# Side-chain swaps in a minibinder against UPF0235 protein SAMN07250955_101121

The target is UPF0235 protein SAMN07250955_101121, from Alphaproteobacteria.

Target sequence: MTTGPIEVRAGHVLLHLKVTPKARKAEIGGLISDAQGRPRLVVKVTAPPDQGKANAAVLAALAARLGLAISRLELVRGTTAREKTVEIEAEPQLIATALGLDVE

Starting binder: SNLMAGLSPEDQRALMILRDMIEDAINSKQRESGVFIIMYFMADVVRENPEMYETFKKLLEQYKDELGGDYEEAAKFLEEAAADQ

Computed backbone of the complex, before any changes:
Amino acid sequence: MTTGPIEVRAGHVLLHLKVTPKARKAEIGGLISDAQGRPRLVVKVTAPPDQGKANAAVLAALAARLGLAISRLELVRGTTAREKTVEIEAEPQLIATALGLDVE
Amino acid sequence: SNLMAGLSPEDQRALMILRDMIEDAINSKQRESGVFIIMYFMADVVRENPEMYETFKKLLEQYKDELGGDYEEAAKFLEEAAADQ
């Protein structure tokens, strides 16, 4: 089941993102549609786009917002792209509530 | 003696997450990525809650030997994030 940037899978969630590196402040919020019409959660990070720093900053920002151990988060798509997908071992409603999103 | 003493539930949670990130990085084949995660997590938290600077600094110091040179990099990054206030 897919509701906005949250795609529910058996035992985990896929969270679809649009990442903006080199922002002045880290922040999570806002939705944008990608070229395929998929909603993506906007994530701004201060990290530069290269050498894995942006990926690390995204995971850190999500861990902080969701209150989850880092082992529950994994970047599974978009390692070198601004459109990324993070796999999260948590209940979909917990994620949706923390991010201000609707699951339904 | 306990870094948790006197912290709000939210700040206790942040400290527990940081500790888990550090231990994961020390035990990981992808150490560099783990250290970046630690650095950006600390910076994000401290920029919104400067009072956590001393607590995070003390936690990093507990792992100074295991972190080696990464300790110096992370500590400097934390200090710079706190000074950005």

Every structure and binding outcome here is computed rather than measured.

## Candidate 1

With R13E/Y40H/D44N, predicted binding deteriorates sharply relative to the starting design, which remains the incumbent. Originally, binder Arg13 rests on target Gly67, Tyr40 covers target Ala47 and Ala57, and Asp44 grazes target Ala26 and Ala61. The candidate cannot be placed reliably on the target, so there are no new contacts to explain the loss.

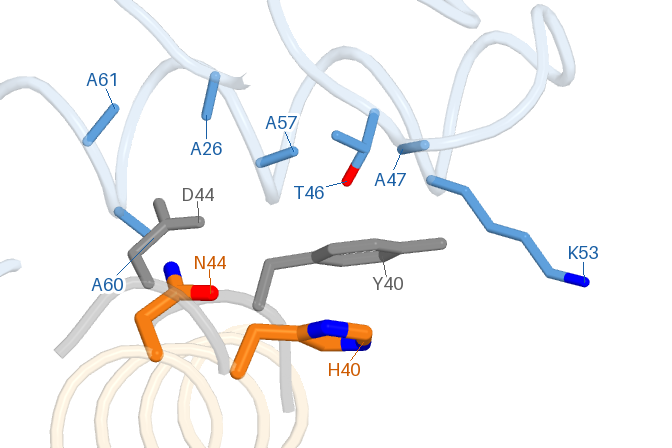
Y40H and D44N near target Ala26, Ala47, Ala57 and Ala61, with old side chains gray, new ones orange and target residues blue. In every panel, a dashed line is a polar contact in that particular model; only those that persist from model to model count as bonds in the text.

## Candidate 2

D44F is predicted to be favorable for binding. Where the aspartate on the binder's second helix hardly reached the target, Phe44 lies against target Ala26, Ala61 and Ala64, and binder Phe41 also picks up target Ala60. Alanine methyl groups probably suit a broad nonpolar ring better than a short carboxylate, which is costly to pull out of water. D44F is carried forward.

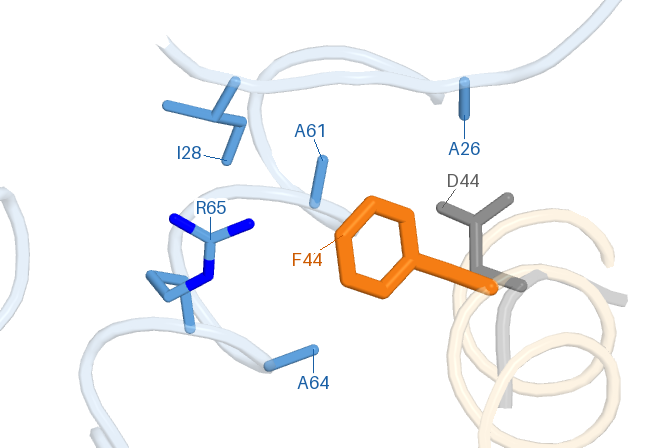
D44F beside target Ala26, Ala61 and Ala64.

## Candidate 3

As for Y40A, it greatly weakens predicted affinity. Binder Ala40 keeps target Ala57 but no longer reaches Ala47. Binder Phe36 gains target Ala47 and Phe44 gains target Ile28, while binder Met21 loses target Ile70 and Phe41 loses target Ala60. Apparently this reshuffling cannot replace the surface that the tyrosine ring covered.

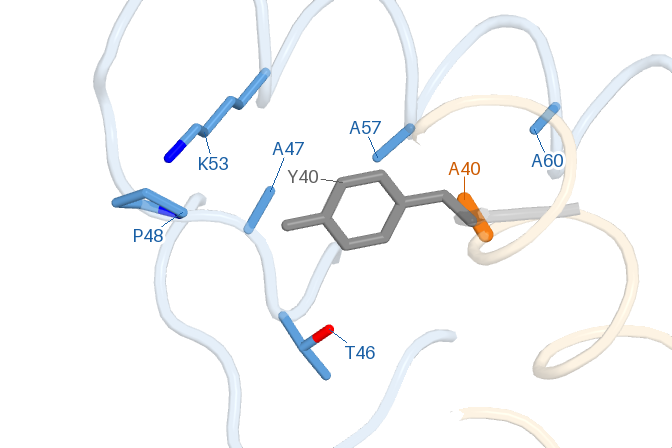
Y40A near target Ala47, Lys53 and Ala57.

## Candidate 4

R13L/I17D/I37M on the binder sends modelled binding far below the incumbent's. Leu13 still meets target Gly67, and Met37 adds target Leu59 to Ala56 and Ile70. Binder Asp17, however, trades the isoleucine's contacts with target Gly67 and Leu68 for Ala69. A charge against this nonpolar loop is a plausible cost, though the swaps are not separated.

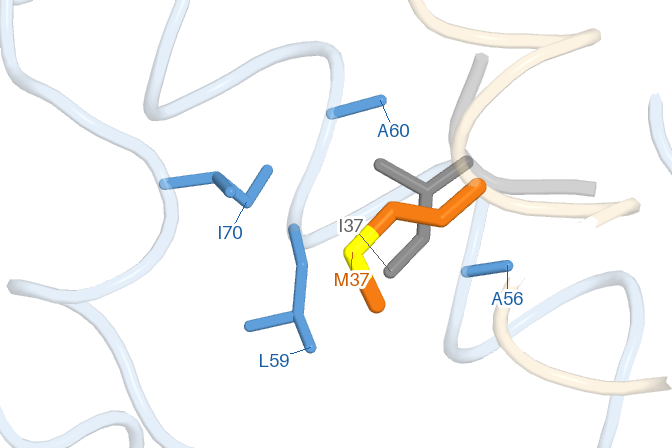
I37M among target Ala56, Leu59, Ala60 and Ile70.

## Candidate 5

With Y40V/F41Y/F44W, computed binding deteriorates badly. Binder Val40 exchanges target Ala47 for Ala60, Tyr41 exchanges target Ala60 for Ala63, and Trp44 leaves target Ala64 while reaching Glu27 and Ile28. Binder Ile17 also gains target Ala69, and Phe36 gains target Ala56. The new contacts seem a poor substitute for the fit of the previous rings.

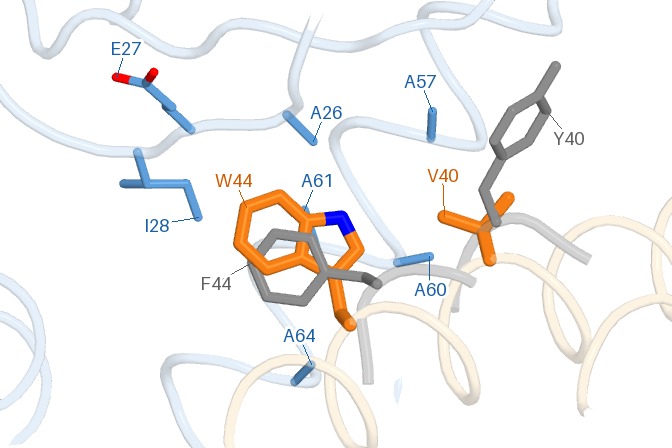
F44W and Y40V with target Glu27, Ile28, Ala57 and Ala60.

## Candidate 6

I17W/F36G/F44V is strongly unfavorable for predicted binding, and no dependable complex emerges. The binder gives up the rings that lay on target Lys53 and on target Ala26, Ala61 and Ala64, while the residue that faced target Gly67 and Leu68 grows much bulkier. Any of these could matter, as could glycine's tendency to loosen a helix.

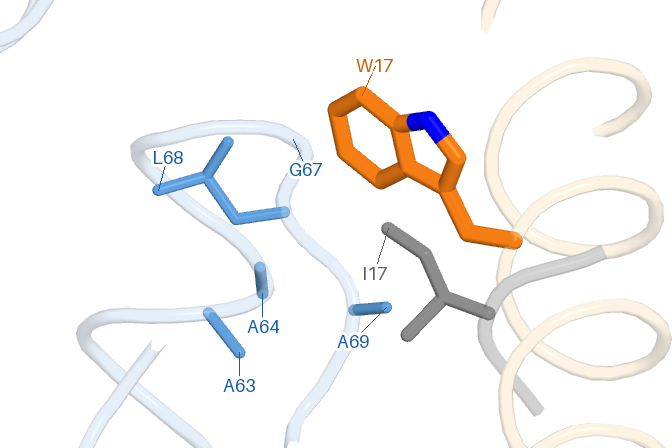
I17W by target Gly67, Leu68 and Ala69.

## Candidate 7

As for M21A/E32R/R47G, it improves predicted affinity. Binder Arg47 lay against target Lys25 and hydrogen-bonded to the backbone of target Ala26. Gly47 gives up those contacts but also ends a close approach of positive charges, which may be the better bargain. Binder Ala21 only brushes target Ile70, where methionine packed, and position 32 makes no lasting contact before or after.

Elsewhere, binder Ile17 gains target Ala69, and binder Glu48 forms a salt bridge with target Arg65. No single swap can take the credit, and all three are carried forward with D44F.

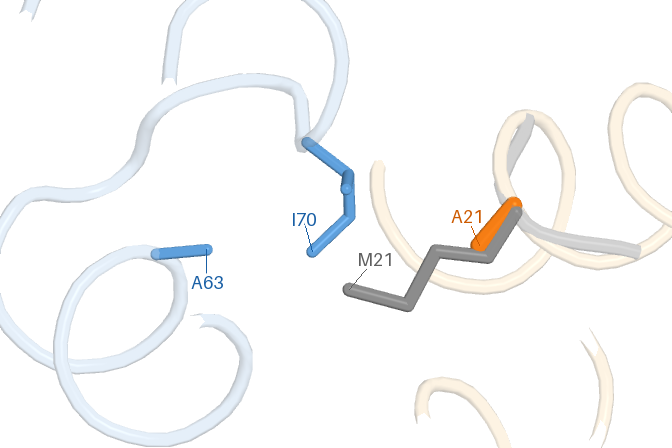
M21A near target Ala63 and Ile70.

## Candidate 8

F41D on the binder takes predicted binding steeply down from the new incumbent. Phe41 sat on target Ala60 and Ala64, and the aspartate version has no trustworthy placement. The likely trouble is that a charged group replaces a ring on a helix face whose methyl groups cannot compensate the charge.

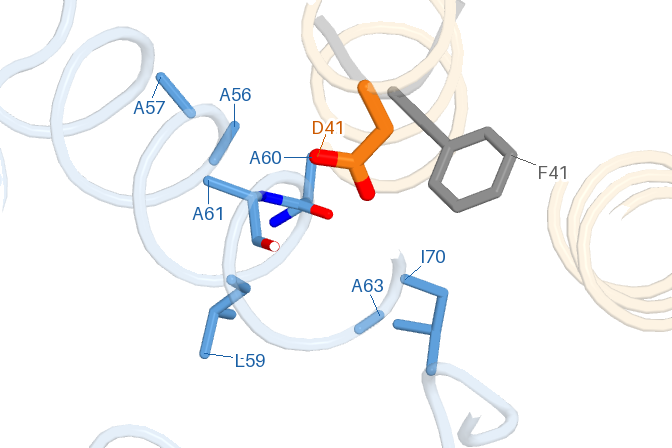
F41D laid onto the earlier design's pose, near target Ala57, Ala60 and Ala63.

## Candidate 9

With A21S/Y40H/E48P, expected binding deteriorates severely, and the binder's position becomes uncertain. The swaps remove the tyrosine over target Ala47 and Ala57 and the glutamate paired with target Arg65, and put a hydroxyl where alanine skimmed target Ile70. Proline may also distort the binder's second helix.

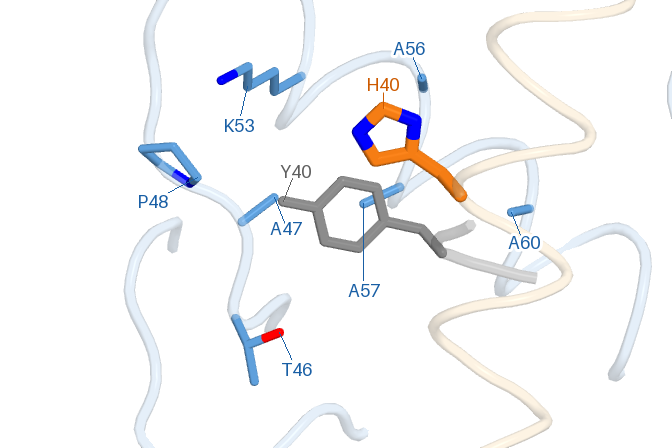
Y40H beside target Thr46, Ala47 and Ala57.

## Candidate 10

A21Y/Y40L/V45M is highly unfavorable for modelled binding. Binder Ala21 and Val45 only grazed target Ile70 and Ala64, respectively, and both grow larger. Leu40 stays nonpolar but lacks the flat ring that spanned target Ala47 and Ala57. Without a credible bound structure, crowding and lost shape are only guesses.

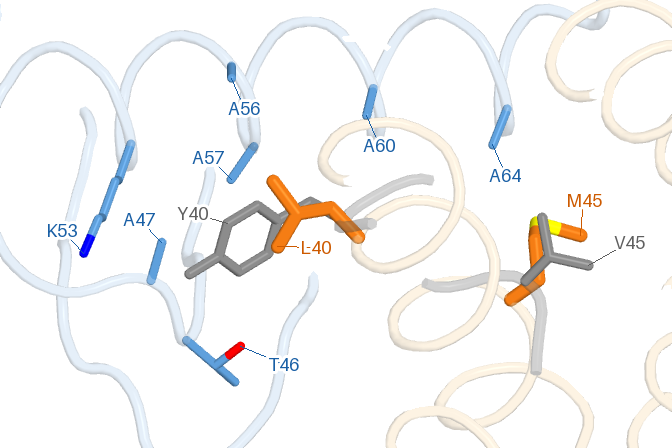
Y40L and V45M with target Ala47, Ala57 and Ala64.

## Candidate 11

As for F41P, it weakens computed affinity drastically and leaves the complex poorly defined. Proline removes the binder's ring from target Ala60 and Ala64 and lacks the backbone NH that a helix uses for hydrogen bonding. Together with F41D, this suggests that Phe41 matters, although both are harsh replacements.

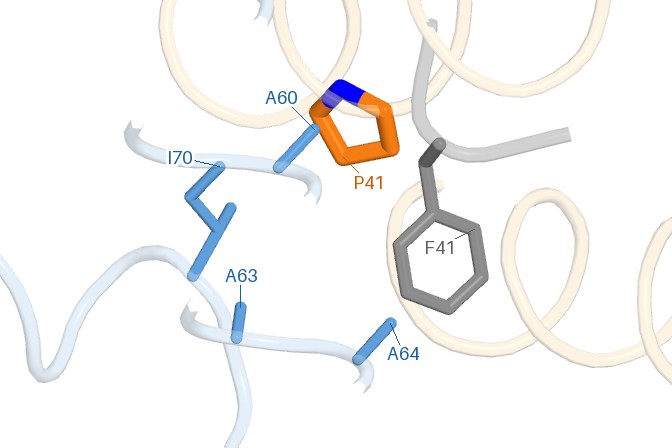
F41P near target Ala60, Ala63 and Ala64.

## Candidate 12

F36H/I37Q/Y40E on the binder puts predicted binding far below the incumbent's. His36 stays on target Lys53, and Gln37 keeps target Ala56 and Ile70 while adding a hydrogen bond to the Ala56 backbone. Binder Glu40 holds target Ala57 but loses Ala47. The hydrogen bond presumably cannot pay for bringing so many polar groups onto a mostly nonpolar surface.

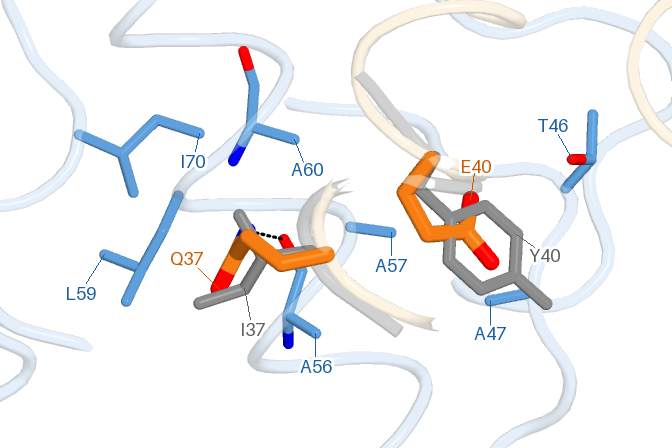
Y40E and I37Q with target Ala47, Ala56, Ala57 and Ile70.

## Candidate 13

With Y40R/F41Y/V45G, modelled binding deteriorates heavily, and no convincing arrangement is found. The binder gains a charge where Tyr40 covered target Ala47 and Ala57, a hydroxyl on the ring that met target Ala60 and Ala64, and a flexible glycine within its second helix. Each is a possible liability.

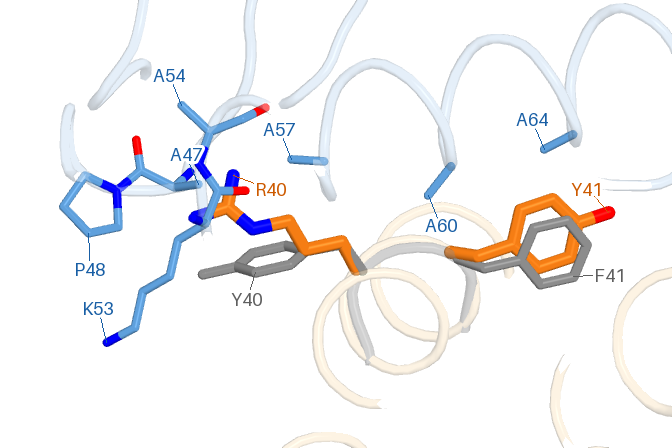
Y40R and F41Y laid onto the earlier design's pose, by target Ala47, Lys53, Ala57 and Ala64.

## Candidate 14

S33L/V45A/E48A is very unfavorable for predicted binding. Binder Leu33 settles on target Ala56, which serine hardly reached. Meanwhile, Ala45 drops a faint contact with target Ala64, Ala48 loses the salt bridge to target Arg65, and binder Ile17 slips off target Ala69. These modest changes do not clearly explain so large a fall.

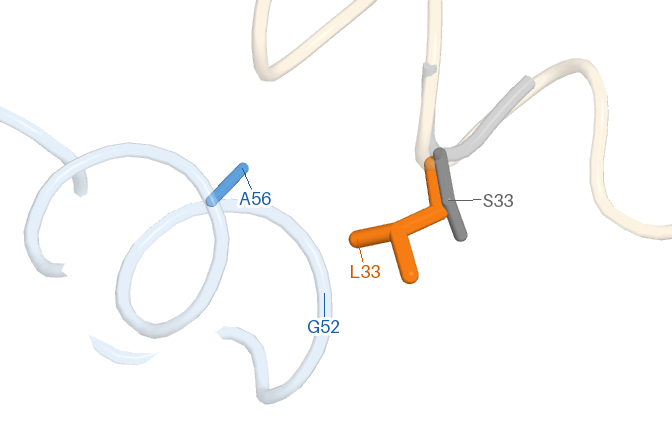
S33L next to target Gly52 and Ala56.

## Candidate 15

As for F36W/I37V/Y40K, it weakens expected affinity by a wide margin. The binder's ring at target Lys53 grows, its side chain at target Ala56 and Ile70 shrinks, and a lysine replaces Tyr40. Losing that tyrosine could be enough, judging by Y40A, but the placement is too uncertain to tell.

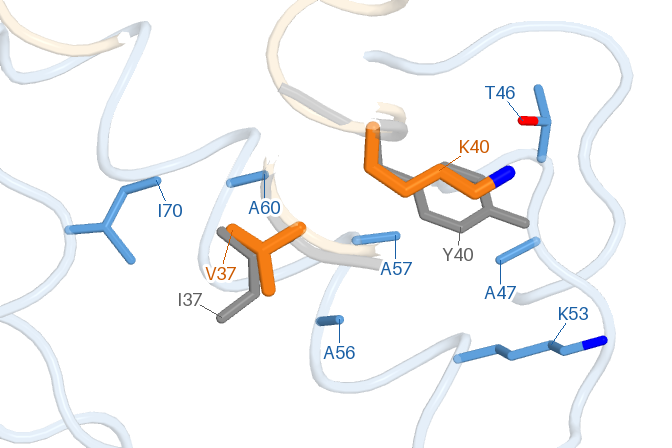
Y40K and I37V near target Ala47, Ala56, Ala57 and Ile70.

## Candidate 16

I17Y/F36D/E48Q on the binder brings computed binding sharply down. Tyr17 keeps the contacts with target Gly67, Leu68 and Ala69 and hydrogen-bonds to the Gly67 backbone, while binder Asp36 forms a salt bridge with target Lys53. Against that, ring packing on that lysine disappears, and binder Arg32 now sits near its like charge. Binder Arg13 leaves target Gly67, and Gln48 merely skims target Ala26 and Arg65. The polar gains seem outweighed by the rest.

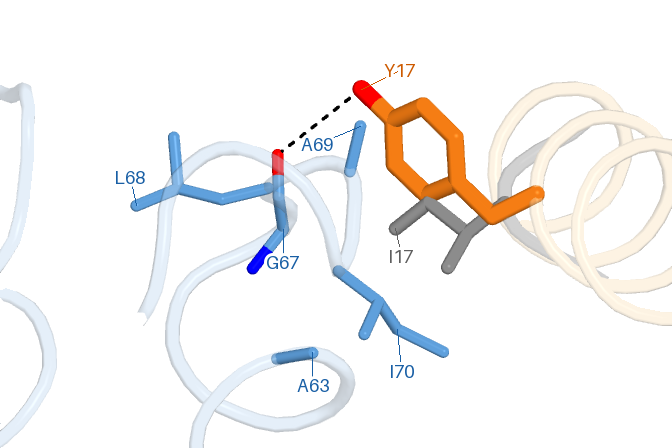
I17Y alongside target Gly67, Leu68 and Ala69.

## Candidate 17

With R13F/Y40V/E48F, predicted binding deteriorates greatly. Phenylalanines replace the charged binder residues that met target Gly67 and Arg65, and a small branched side chain replaces Tyr40. No reliable complex is available to inspect, but the result fits a need for the ring over target Ala47 and Ala57.

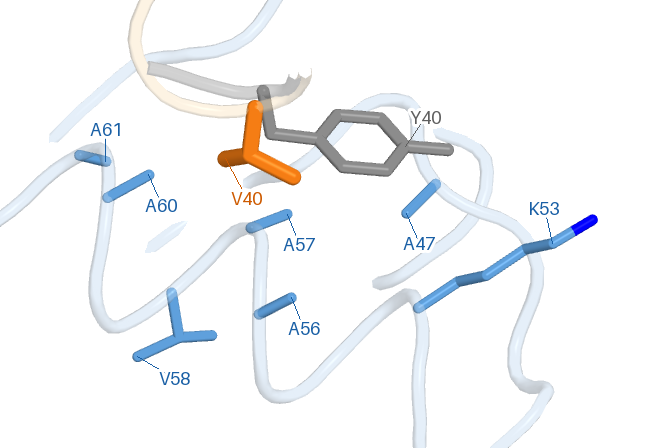
Y40V laid onto the earlier design's pose, near target Ala47, Ala57 and Ala60.

## Candidate 18

I37W/Y40K/F44W is deeply unfavorable for modelled binding, and the binder finds no clear seat. Tryptophans may be too bulky where binder Ile37 met target Ala56 and Ile70 and where Phe44 covered its alanine patch. Since Tyr40 goes too, their effect cannot be judged separately.

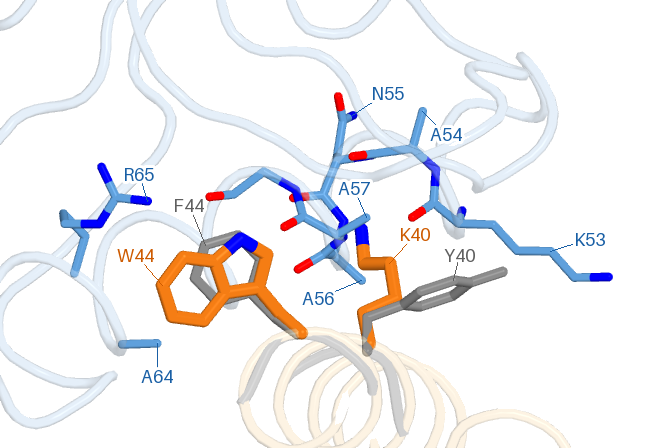
F44W and Y40K laid onto the earlier design's pose, with target Lys53, Ala57, Ala64 and Arg65.

## Candidate 19

As for R13Q/F36Y/E48S, it leaves predicted affinity about as it is, and the incumbent stays. Binder Gln13 keeps target Gly67 and adds a hydrogen bond to its backbone, while Tyr36 preserves ring packing on target Lys53. Binder Ser48 loses the salt bridge with target Arg65, so that bridge appears either dispensable or offset by the other swaps.

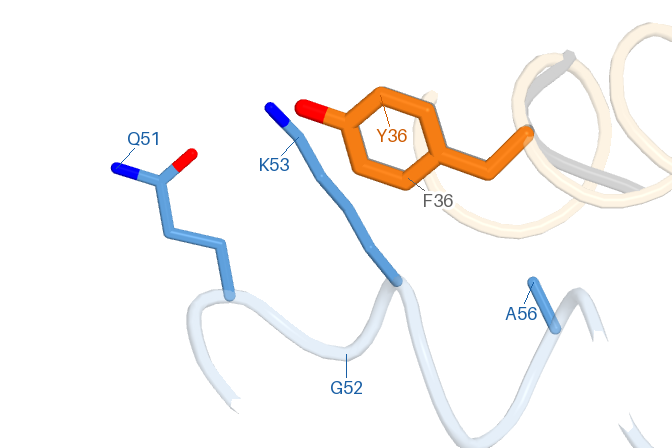
F36Y beside target Gly52, Lys53 and Ala56.

## What this target wants from a binder

The best design is candidate 7, which carries M21A/E32R/D44F/R47G. It is predicted to bind far better than the start, with a confidently modelled interface.

Final binder: SNLMAGLSPEDQRALMILRDAIEDAINSKQRRSGVFIIMYFMAFVVGENPEMYETFKKLLEQYKDELGGDYEEAAKFLEEAAADQ

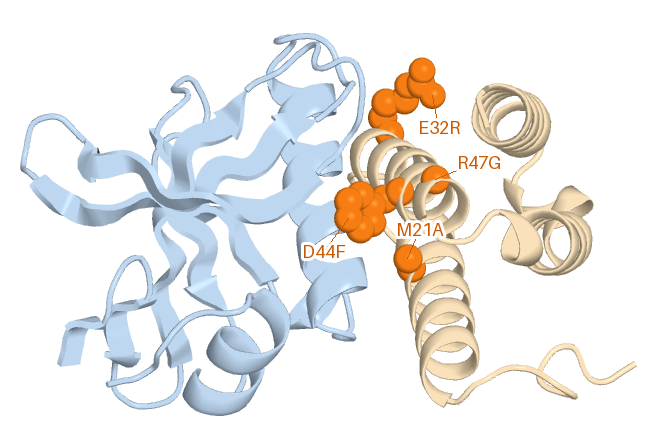
The whole final complex, with the target pale blue, the binder pale orange and side chains that differ from the start as orange spheres.

The predictions favor a row of aromatic rings on the binder's second helix, laid over the target's alanines: Tyr40 on Ala47 and Ala57, Phe41 on Ala60 and Ala64, and Phe44 on Ala26, Ala61 and Ala64. Single swaps support each of these positions.

Around that row, the evidence comes from combined swaps and is less certain. It favors nonpolar binder Ile37 against target Ala56 and Ile70, binder Ile17 on the target's Gly67–Ala69 loop, and phenylalanine or tyrosine at binder position 36 against target Lys53. Binder Arg13 and Glu48 look negotiable, and keeping positive charge away from target Lys25 may help.

The predictions argue against shrinking or charging the central rings, putting proline in the contact helix, and trading nonpolar packing for an extra hydrogen bond or salt bridge.